An arginine, the only residue that a helix contributes to the binding site, stands out on our target, ubiquitin-like small modifier protein 1 from Symbiobacterium (the sequence may be a single domain of it). The binder is a nanobody. Every structure and binding effect described here is predicted by computation, and none is measured.

Target: MRIRLYGLLRDAAERQTALEMDVCEGETVGSLIDRLVAKYPRMRPLLFERPGVLYRHVMIVRNGRDVRDGEGLATPVLPDDEMAIFPPSAGG

Starting nanobody: DVQLVESGGGLVQAGGSLGLSCAASGTDSRIIAVGWYRQAPGKQREMVATSDDDGDITYADSAKGRFTISRDNAKNTVYLQMNSLKPEDTAVYYCNYILKDPSGYYKQYWGQGTQVTVSS

Co-folded model of the target and the binder:
Amino acid sequence: MRIRLYGLLRDAAERQTALEMDVCEGETVGSLIDRLVAKYPRMRPLLFERPGVLYRHVMIVRNGRDVRDGEGLATPVLPDDEMAIFPPSAGG
Amino acid sequence: DVQLVESGGGLVQAGGSLGLSCAASGTDSRIIAVGWYRQAPGKQREMVATSDDDGDITYADSAKGRFTISRDNAKNTVYLQMNSLKPEDTAVYYCNYILKDPSGYYKQYWGQGTQVTVSS
């Protein structure tokens, strides 16, 4: 599964613009993000207002669809999915 | 408001080619990412190709080697060149823009769709 990173998430991921991650059985957007943050802990304050709660302006897009338009963090993910993560505004 | 207009769809025989375009208007916002998605009858919308502001381009496996995404930043237009078309490419094709608004927030916009029909 390919994950594209934007804004300050790139810095938190050691300046990577995209990552490949294996998809675990039964994985959701939320569990994938938790594994990503475990690997790159500096992403946590960019994404979560508090445990399990994304900042309002974080946008996660799975195969072009904003996950908030569906099941949010509970959205199932598949190995061939593409995901893009946009942090809250980091002013200019 | 942001307006996205796709064009270039139509009917083509298998093995043929089509070029799609999508022009964005109504915004000075920074374009962060652009893409093409498609939806066949009875199926979910799927990614075909994406291009972001750092030059990263991604294709679906079904499009690799046959489709090429490109863009003209002066015209705020994204293109999809589709070669070696197959009947399974038949779908409504949608362009997608990710913009950074004046307050610095990321926002997603969709075109209305253009029909591509590939006959055998």

Numbering runs sequentially along each chain, without an antibody scheme. Residues belong to the binder unless marked as the target's. That arginine is target R10, which CDR2 faces with D52, D53 and D54, while CDR3 lies against target H57, M59 and F86. Each variant is compared with its parent, the best design so far. Because changes come in groups, the reasons offered are inferences.

Q: D53 forms a salt bridge with target R10, and S103 in CDR3 grazes target S89. What does D53S + S103D do?

A: It is predicted to stabilize the complex and becomes the parent. The pose shifts, S53 has no lasting contact, and D103 hydrogen-bonds through backbone to target H57. I32 also gains packing on target F86. With other aspartates beside it, D53 may have been redundant.

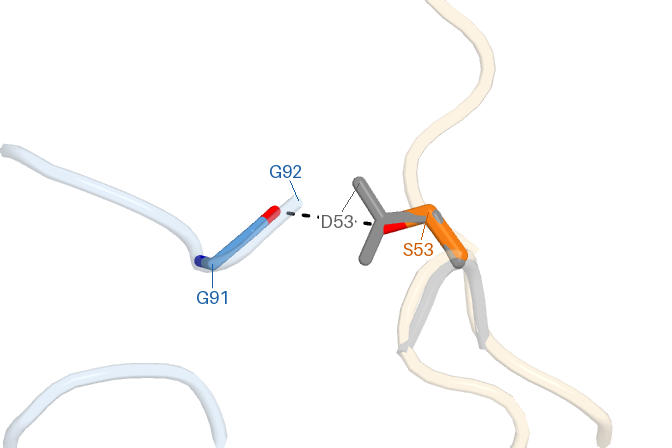
D53S near target G91 and G92, with the old binder laid onto the new pose; in close-ups the old side chain is gray, the new one orange and target residues blue. Here and below, any dashes link polar atoms that lie close in one sampled model; only those that persist from model to model count as bonds in the text.

Q: I32 in CDR1 rests on target F86, Y59 makes a backbone hydrogen bond to target R2, and K100 brushes target P88 and S89. How does I32R + Y59H + K100L fare?

A: It is superior by the score, and all three changes carry forward. R32 packs on target Y6 and F86, though its charge sits near the like charge of target R10. H59 keeps the backbone bond, L100 only skims the target's tail, and R30 gains packing on target G92. Which change helps is unclear.

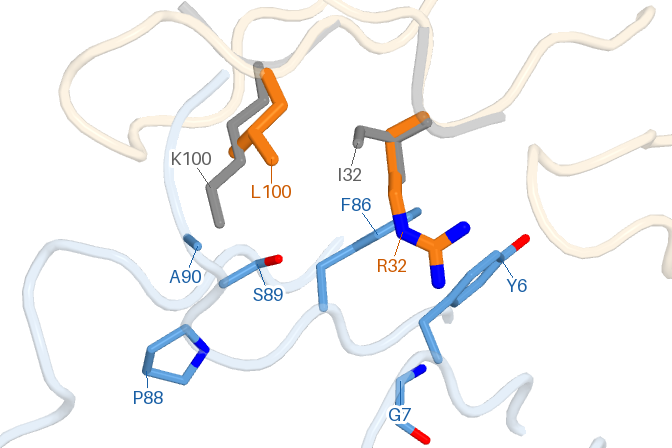
K100L and I32R with target Y6, F86, P88, S89 and A90.

Q: D52 packs on target Y6 and pairs with target R10, while G104 hardly touches target H57, S89 and G91. What follows from D52I + G104T?

A: The variant is predicted to bind far worse, and no reliable pose emerges. Isoleucine cannot form the salt bridge, and threonine may restrict a loop that relies on glycine's flexibility.

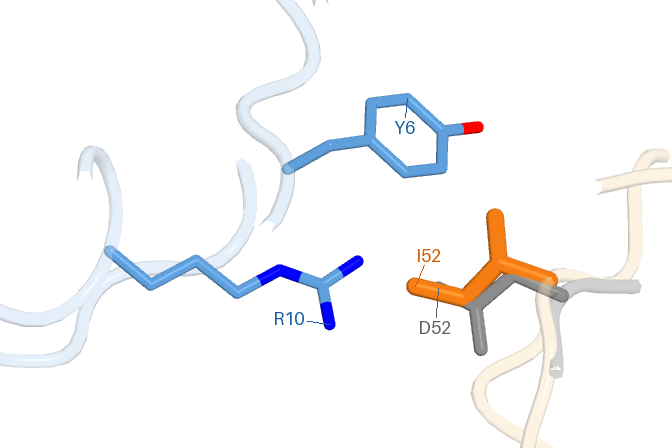
D52I laid onto the parent's pose, with target Y6 and R10.

Q: Besides the contacts of D52, the parent has the D103 backbone bond to target H57 and Y105 packed on target R56 and H57. What about D52Y + D103N + Y105F?

A: It is far inferior by the score. N103 and F105 preserve their contacts, and Y52 hydrogen-bonds to target Y6 and packs on target Y6 and F86. However, position 52 loses its salt bridge and H59 its bond to target R2. Aromatic packing seems a poor substitute for charge pairing here.

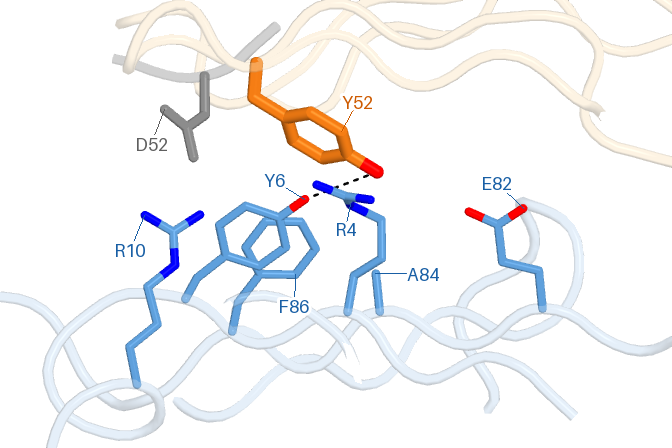
D52Y among target R4, Y6, R10 and F86.

Q: Y106 lies on target H57, M59 and F86 and hydrogen-bonds to the backbone of target P87. With D52 at target R10 and D103 at target H57, what does D52N + D103W + Y106F give?

A: The changes are predicted to destabilize the complex severely, leaving the pose uncertain. Asparagine keeps aspartate's shape without its charge, which again points to the salt bridge. The bulk of W103 or the missing hydroxyl at 106 could also be responsible.

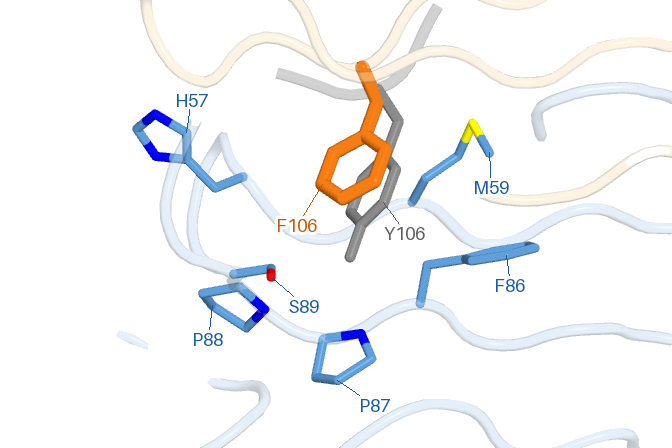
Y106F laid onto the parent's pose, with target H57, M59, F86 and P87.

Q: How does D52I + G104L compare, replacing the partner of target Y6 and R10 and the glycine that skims target H57, S89 and G91?

A: Predicted binding is much worse, with no dependable pose. Leucine at 104 does no more to rescue the variant than threonine did, but both come with D52I, so the positions cannot be judged separately.

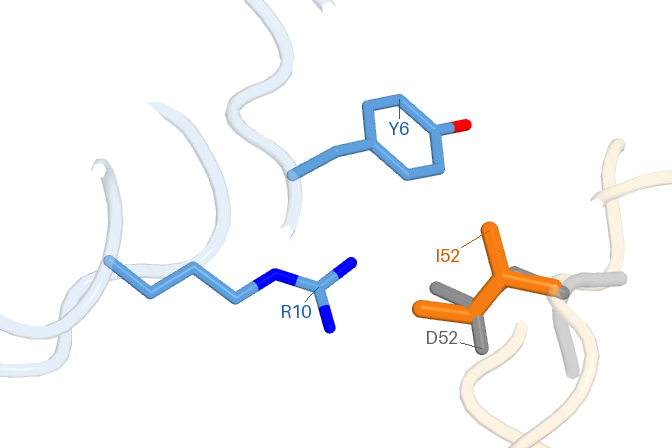
D52I beside target Y6 and R10, overlaid on the parent's pose.

Q: D56 pairs with target R10 and packs on target T17, and Y106 sits against target H57, M59, F86 and P87. What is the effect of D56G + Y106W?

A: The variant is inferior by the score. G56 has no persistent contact. W106 still packs on target M59 and F86 and bonds to the backbone of target H57 and P87, but R32 comes off target Y6 and F86. The larger ring may disturb its neighbours, or glycine may loosen CDR2.

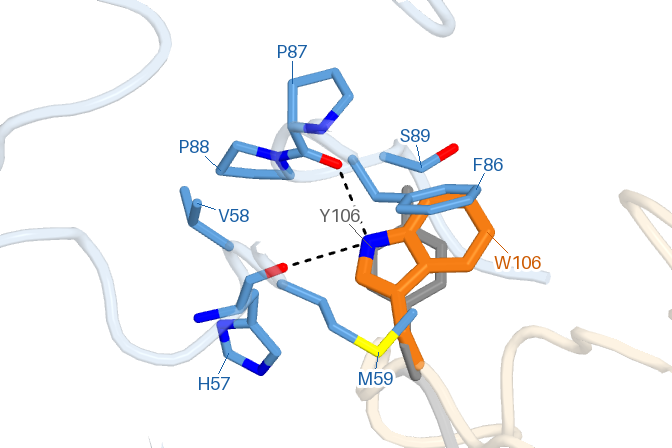
Y106W with target H57, M59, F86 and P87.

Q: R32 lies on target Y6 and F86, close to target R10, and D56 contacts target R10 and T17. What happens with R32I + D56N?

A: This pair is predicted to bind better and makes the new parent. The restored I32 packs on target F86, and N56 stays on target T17 without the salt bridge. A33 gains packing on target Y6, T50 on target R4 and Y106 on target P87, while D52 leaves target Y6 and Y106 leaves target H57. Removing a positive charge near target R10 plausibly helps, and the acid at 56 appears dispensable in this combination.

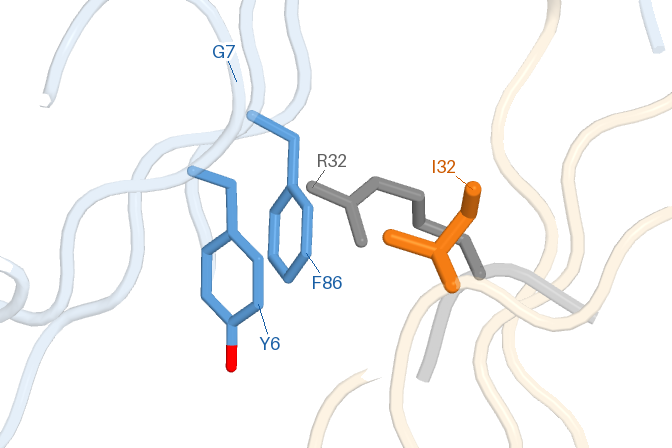
R32I with target Y6, G7 and F86.

Q: I98 covers target M59 and F86, and G104 has only glancing contacts. How does I98T + G104T do?

A: It is predicted to destabilize the complex strongly. T98 keeps target F86 but loses target M59. T104 packs on target G92 and makes a backbone bond to target H57, which D103 gives up. A smaller, polar side chain at 98 probably covers the hydrophobic patch less well.

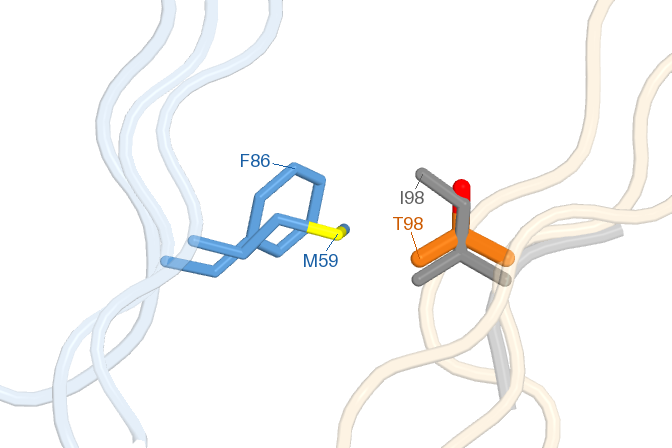
I98T with target M59 and F86.

Q: R30 brushes the target's tail, T58 rests on target R4, and Q108 packs on target M59 while bonding to the backbone of target G64. What comes of R30L + T58P + Q108F?

A: By the score, it falls far below the parent. L30 and P58 make little contact, and F108 packs on target M59, V61 and G64 without the hydrogen bond. Framework bonds from Y37 to target R4 and Q44 to target N63 also vanish. The added packing apparently fails to repay these polar losses, and proline may distort its strand.

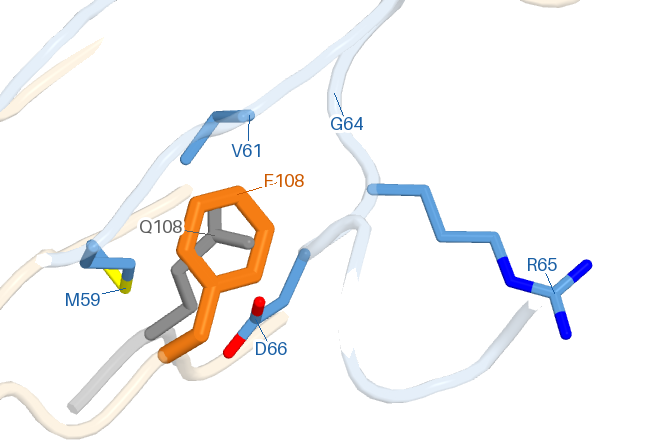
Q108F with target M59, V61 and G64.

Q: D54 forms a salt bridge with target R10, and P102 grazes target G91 and G92. What does D54W + P102H bring?

A: The variant is predicted to bind much worse. The pose shifts, and W54 meets a different patch, including target R44, P45 and F48, while H102 barely reaches target R56. Losing the salt bridge may help unseat CDR2.

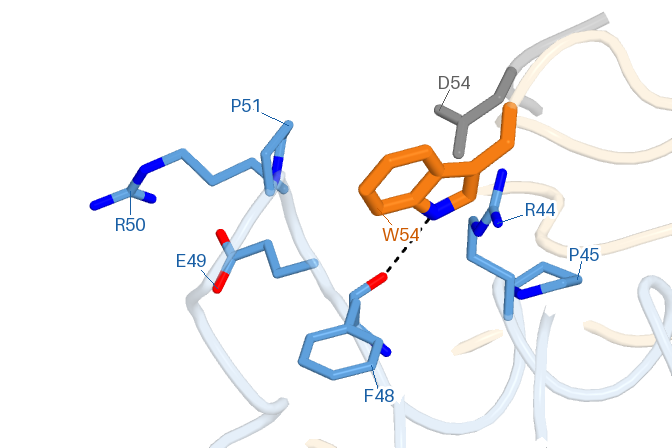
D54W with target R44, P45, F48, R50 and P51, the old binder laid onto the new pose.

Q: I98 and Y106 share target M59 and F86, Y106 also holds target P87, and D103 bonds to target H57. How is I98L + D103N + Y106F rated?

A: It is inferior by the score. The nanobody takes a different pose, with L98 on target L8 and F106 on target L46, Y55, P88 and A90, although N103 retains its backbone bond. Even conservative changes can move a binder, perhaps because isoleucine's shape and tyrosine's hydroxyl help position CDR3.

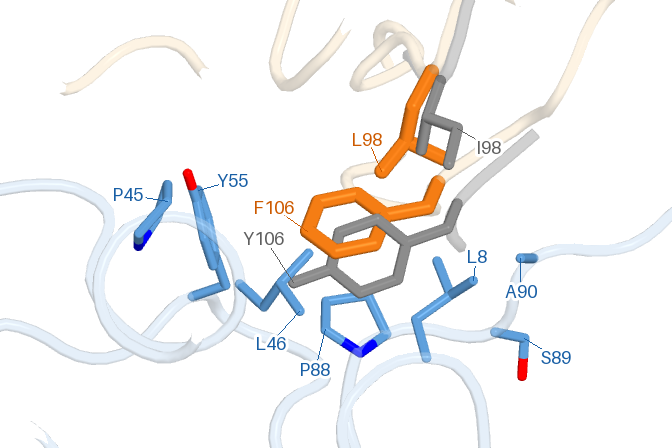
Y106F and I98L with target L8, L46, Y55, P88 and A90, the old binder laid onto the new pose.

Q: L100 now packs on target G91, and G104 skims target H57, S89 and G91. What about L100Q + G104Q?

A: Marked destabilization of the complex is predicted. The pose shifts and both glutamines barely touch the target's tail. D52 gains a salt bridge with target R4, but A33, Y37 and Q44 lose their hold on target Y6, R4 and N63. These long polar side chains seem to find no useful partners.

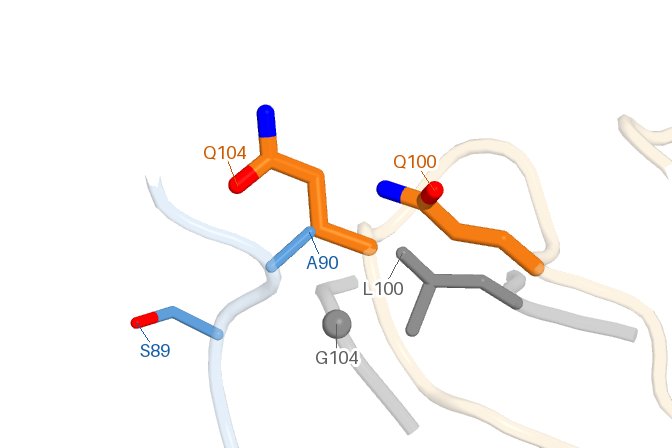
G104Q and L100Q near target S89 and A90, the old binder laid onto the new pose.

Q: A33 sits on target Y6, T50 on target R4, and Y106 on target M59, F86 and P87. What results from A33K + T50I + Y106W?

A: Predicted binding is far worse, and the pose cannot be placed with confidence. Lysine puts length and positive charge near an arginine-rich surface, a likely clash, though the other changes may share the blame.

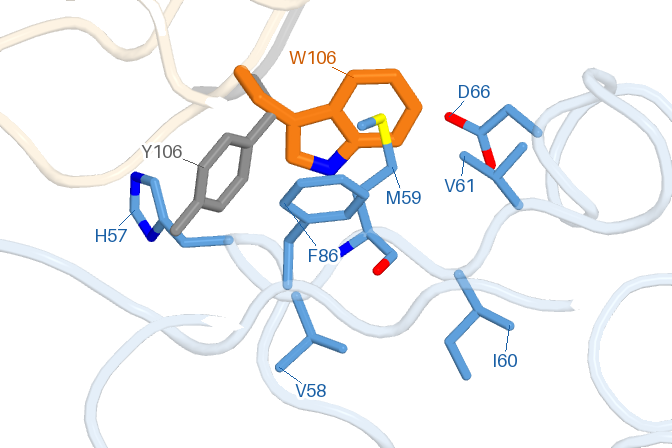
Y106W laid onto the parent's pose, with target H57, M59, V61 and F86.

Q: H59 bonds through backbone to target R2, G104 makes little contact, and Y105 packs on target R56 and H57 with a hydrogen bond to the former. How does H59Y + G104N + Y105D turn out?

A: It is predicted to bind worse. D105 forms a salt bridge with target R56, and both it and N104 hydrogen-bond to target H57. Yet Y59 barely touches target R2, D103 loses its bond, and Y106 loses packing on target P87. The new polar contacts may not offset these losses and the missing ring at 105.

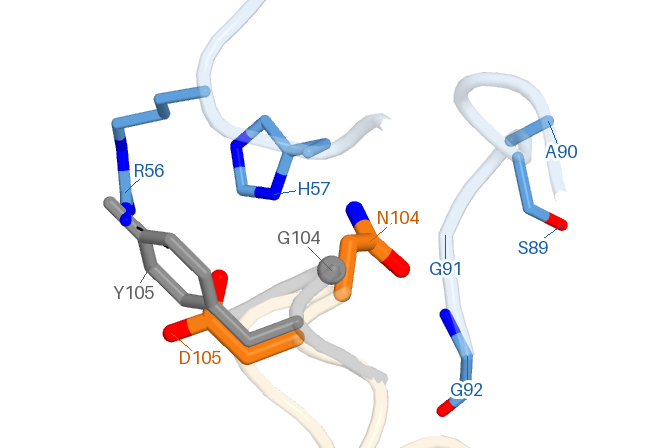
G104N and Y105D with target R56, H57 and the tail from S89 to G92.

Q: D52 pairs with target R10, and Q108 contacts target M59 and G64. What does D52V + Q108M do?

A: The score places it far below the parent. V52 packs on target Y6 and M108 on target V61 and D66, while I32 and A33 lose target F86 and Y6. Giving up a salt bridge and a hydrogen bond for hydrophobic contact is the probable cost.

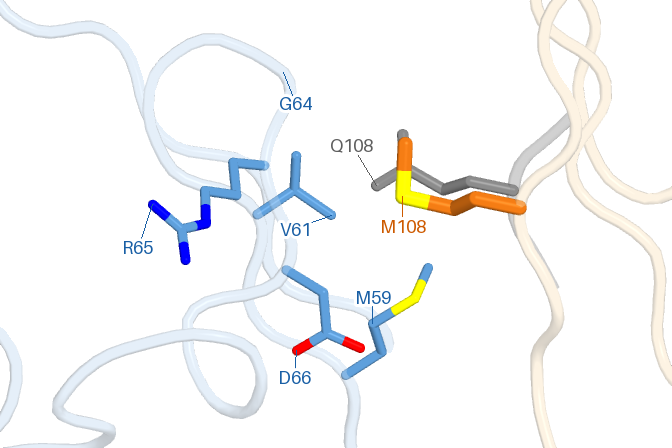
Q108M with target M59, V61, G64 and D66.

Q: T50 packs on target R4, and P102 lightly touches target G91 and G92. Where does T50Y + P102V land?

A: It is predicted to destabilize the complex greatly. Y50 still packs on target R4, V102 has no steady partner, and Y106 loses packing on target P87. These modest differences do not explain so large a drop.

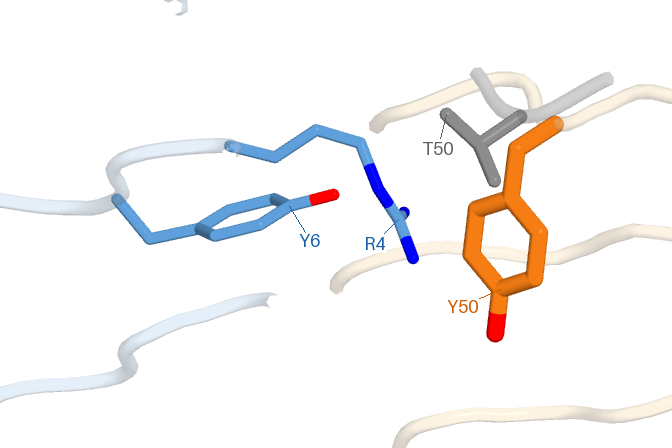
T50Y with target R4 and Y6.

Q: N56 rests on target T17, and Q108 packs on target M59 and bonds to the backbone of target G64. How does N56E + Q108S compare?

A: It is inferior by the score. E56 adds a hydrogen bond to target T17 but no salt bridge, and S108 barely reaches target M59 and G64. Serine is probably too short to do glutamine's job.

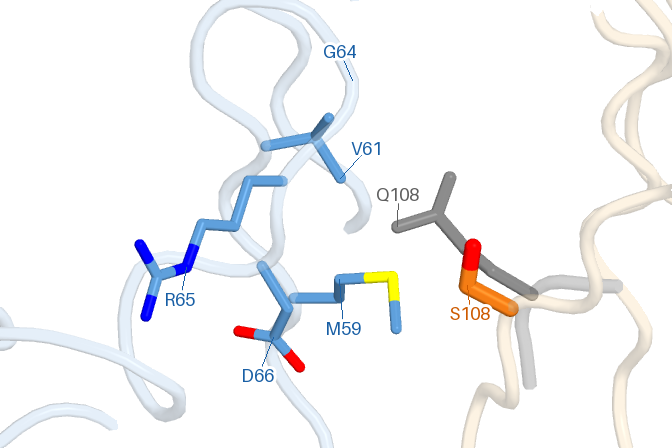
Q108S with target M59, V61 and G64.

The best design overall is the parent produced by R32I + D56N. It carries D53S + D56N + Y59H + K100L + S103D relative to the start, is predicted to bind far better, and has a confidently modelled interface.

Final nanobody: DVQLVESGGGLVQAGGSLGLSCAASGTDSRIIAVGWYRQAPGKQREMVATSDSDGNITHADSAKGRFTISRDNAKNTVYLQMNSLKPEDTAVYYCNYILLDPDGYYKQYWGQGTQVTVSS

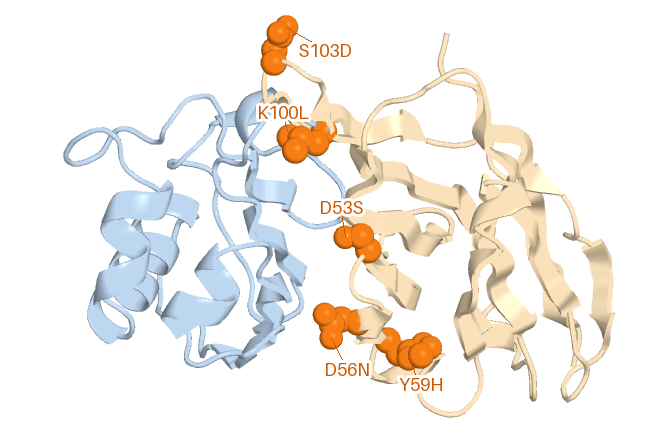
The whole final complex, with the target pale blue, the binder pale orange and side chains that differ from the start as orange spheres.

The predictions favor a binder that meets target R10 with acids at 52 and 54. Every variant that replaces either is predicted to be far worse, though always alongside other changes, while 53 and 56 can be neutral. Around target Y6 and F86 they favor small A33 and hydrophobic I32, with no added positive charge. Along the target's first strand, T50 and T58 pack on target R4, Y37 hydrogen-bonds to it, and H59 and D61 engage target R2.

In CDR3, the predictions favor I98 and Y106 over target M59 and F86, a tyrosine at 105 against target R56 and H57, and the backbone bond at 103. They also favor glycine at 104 and a glutamine at 108 that reaches the backbone of target G64. They disfavor enlarging 33, 50 or 104, swapping the ring at 106, and trading salt bridges or hydrogen bonds for hydrophobic bulk.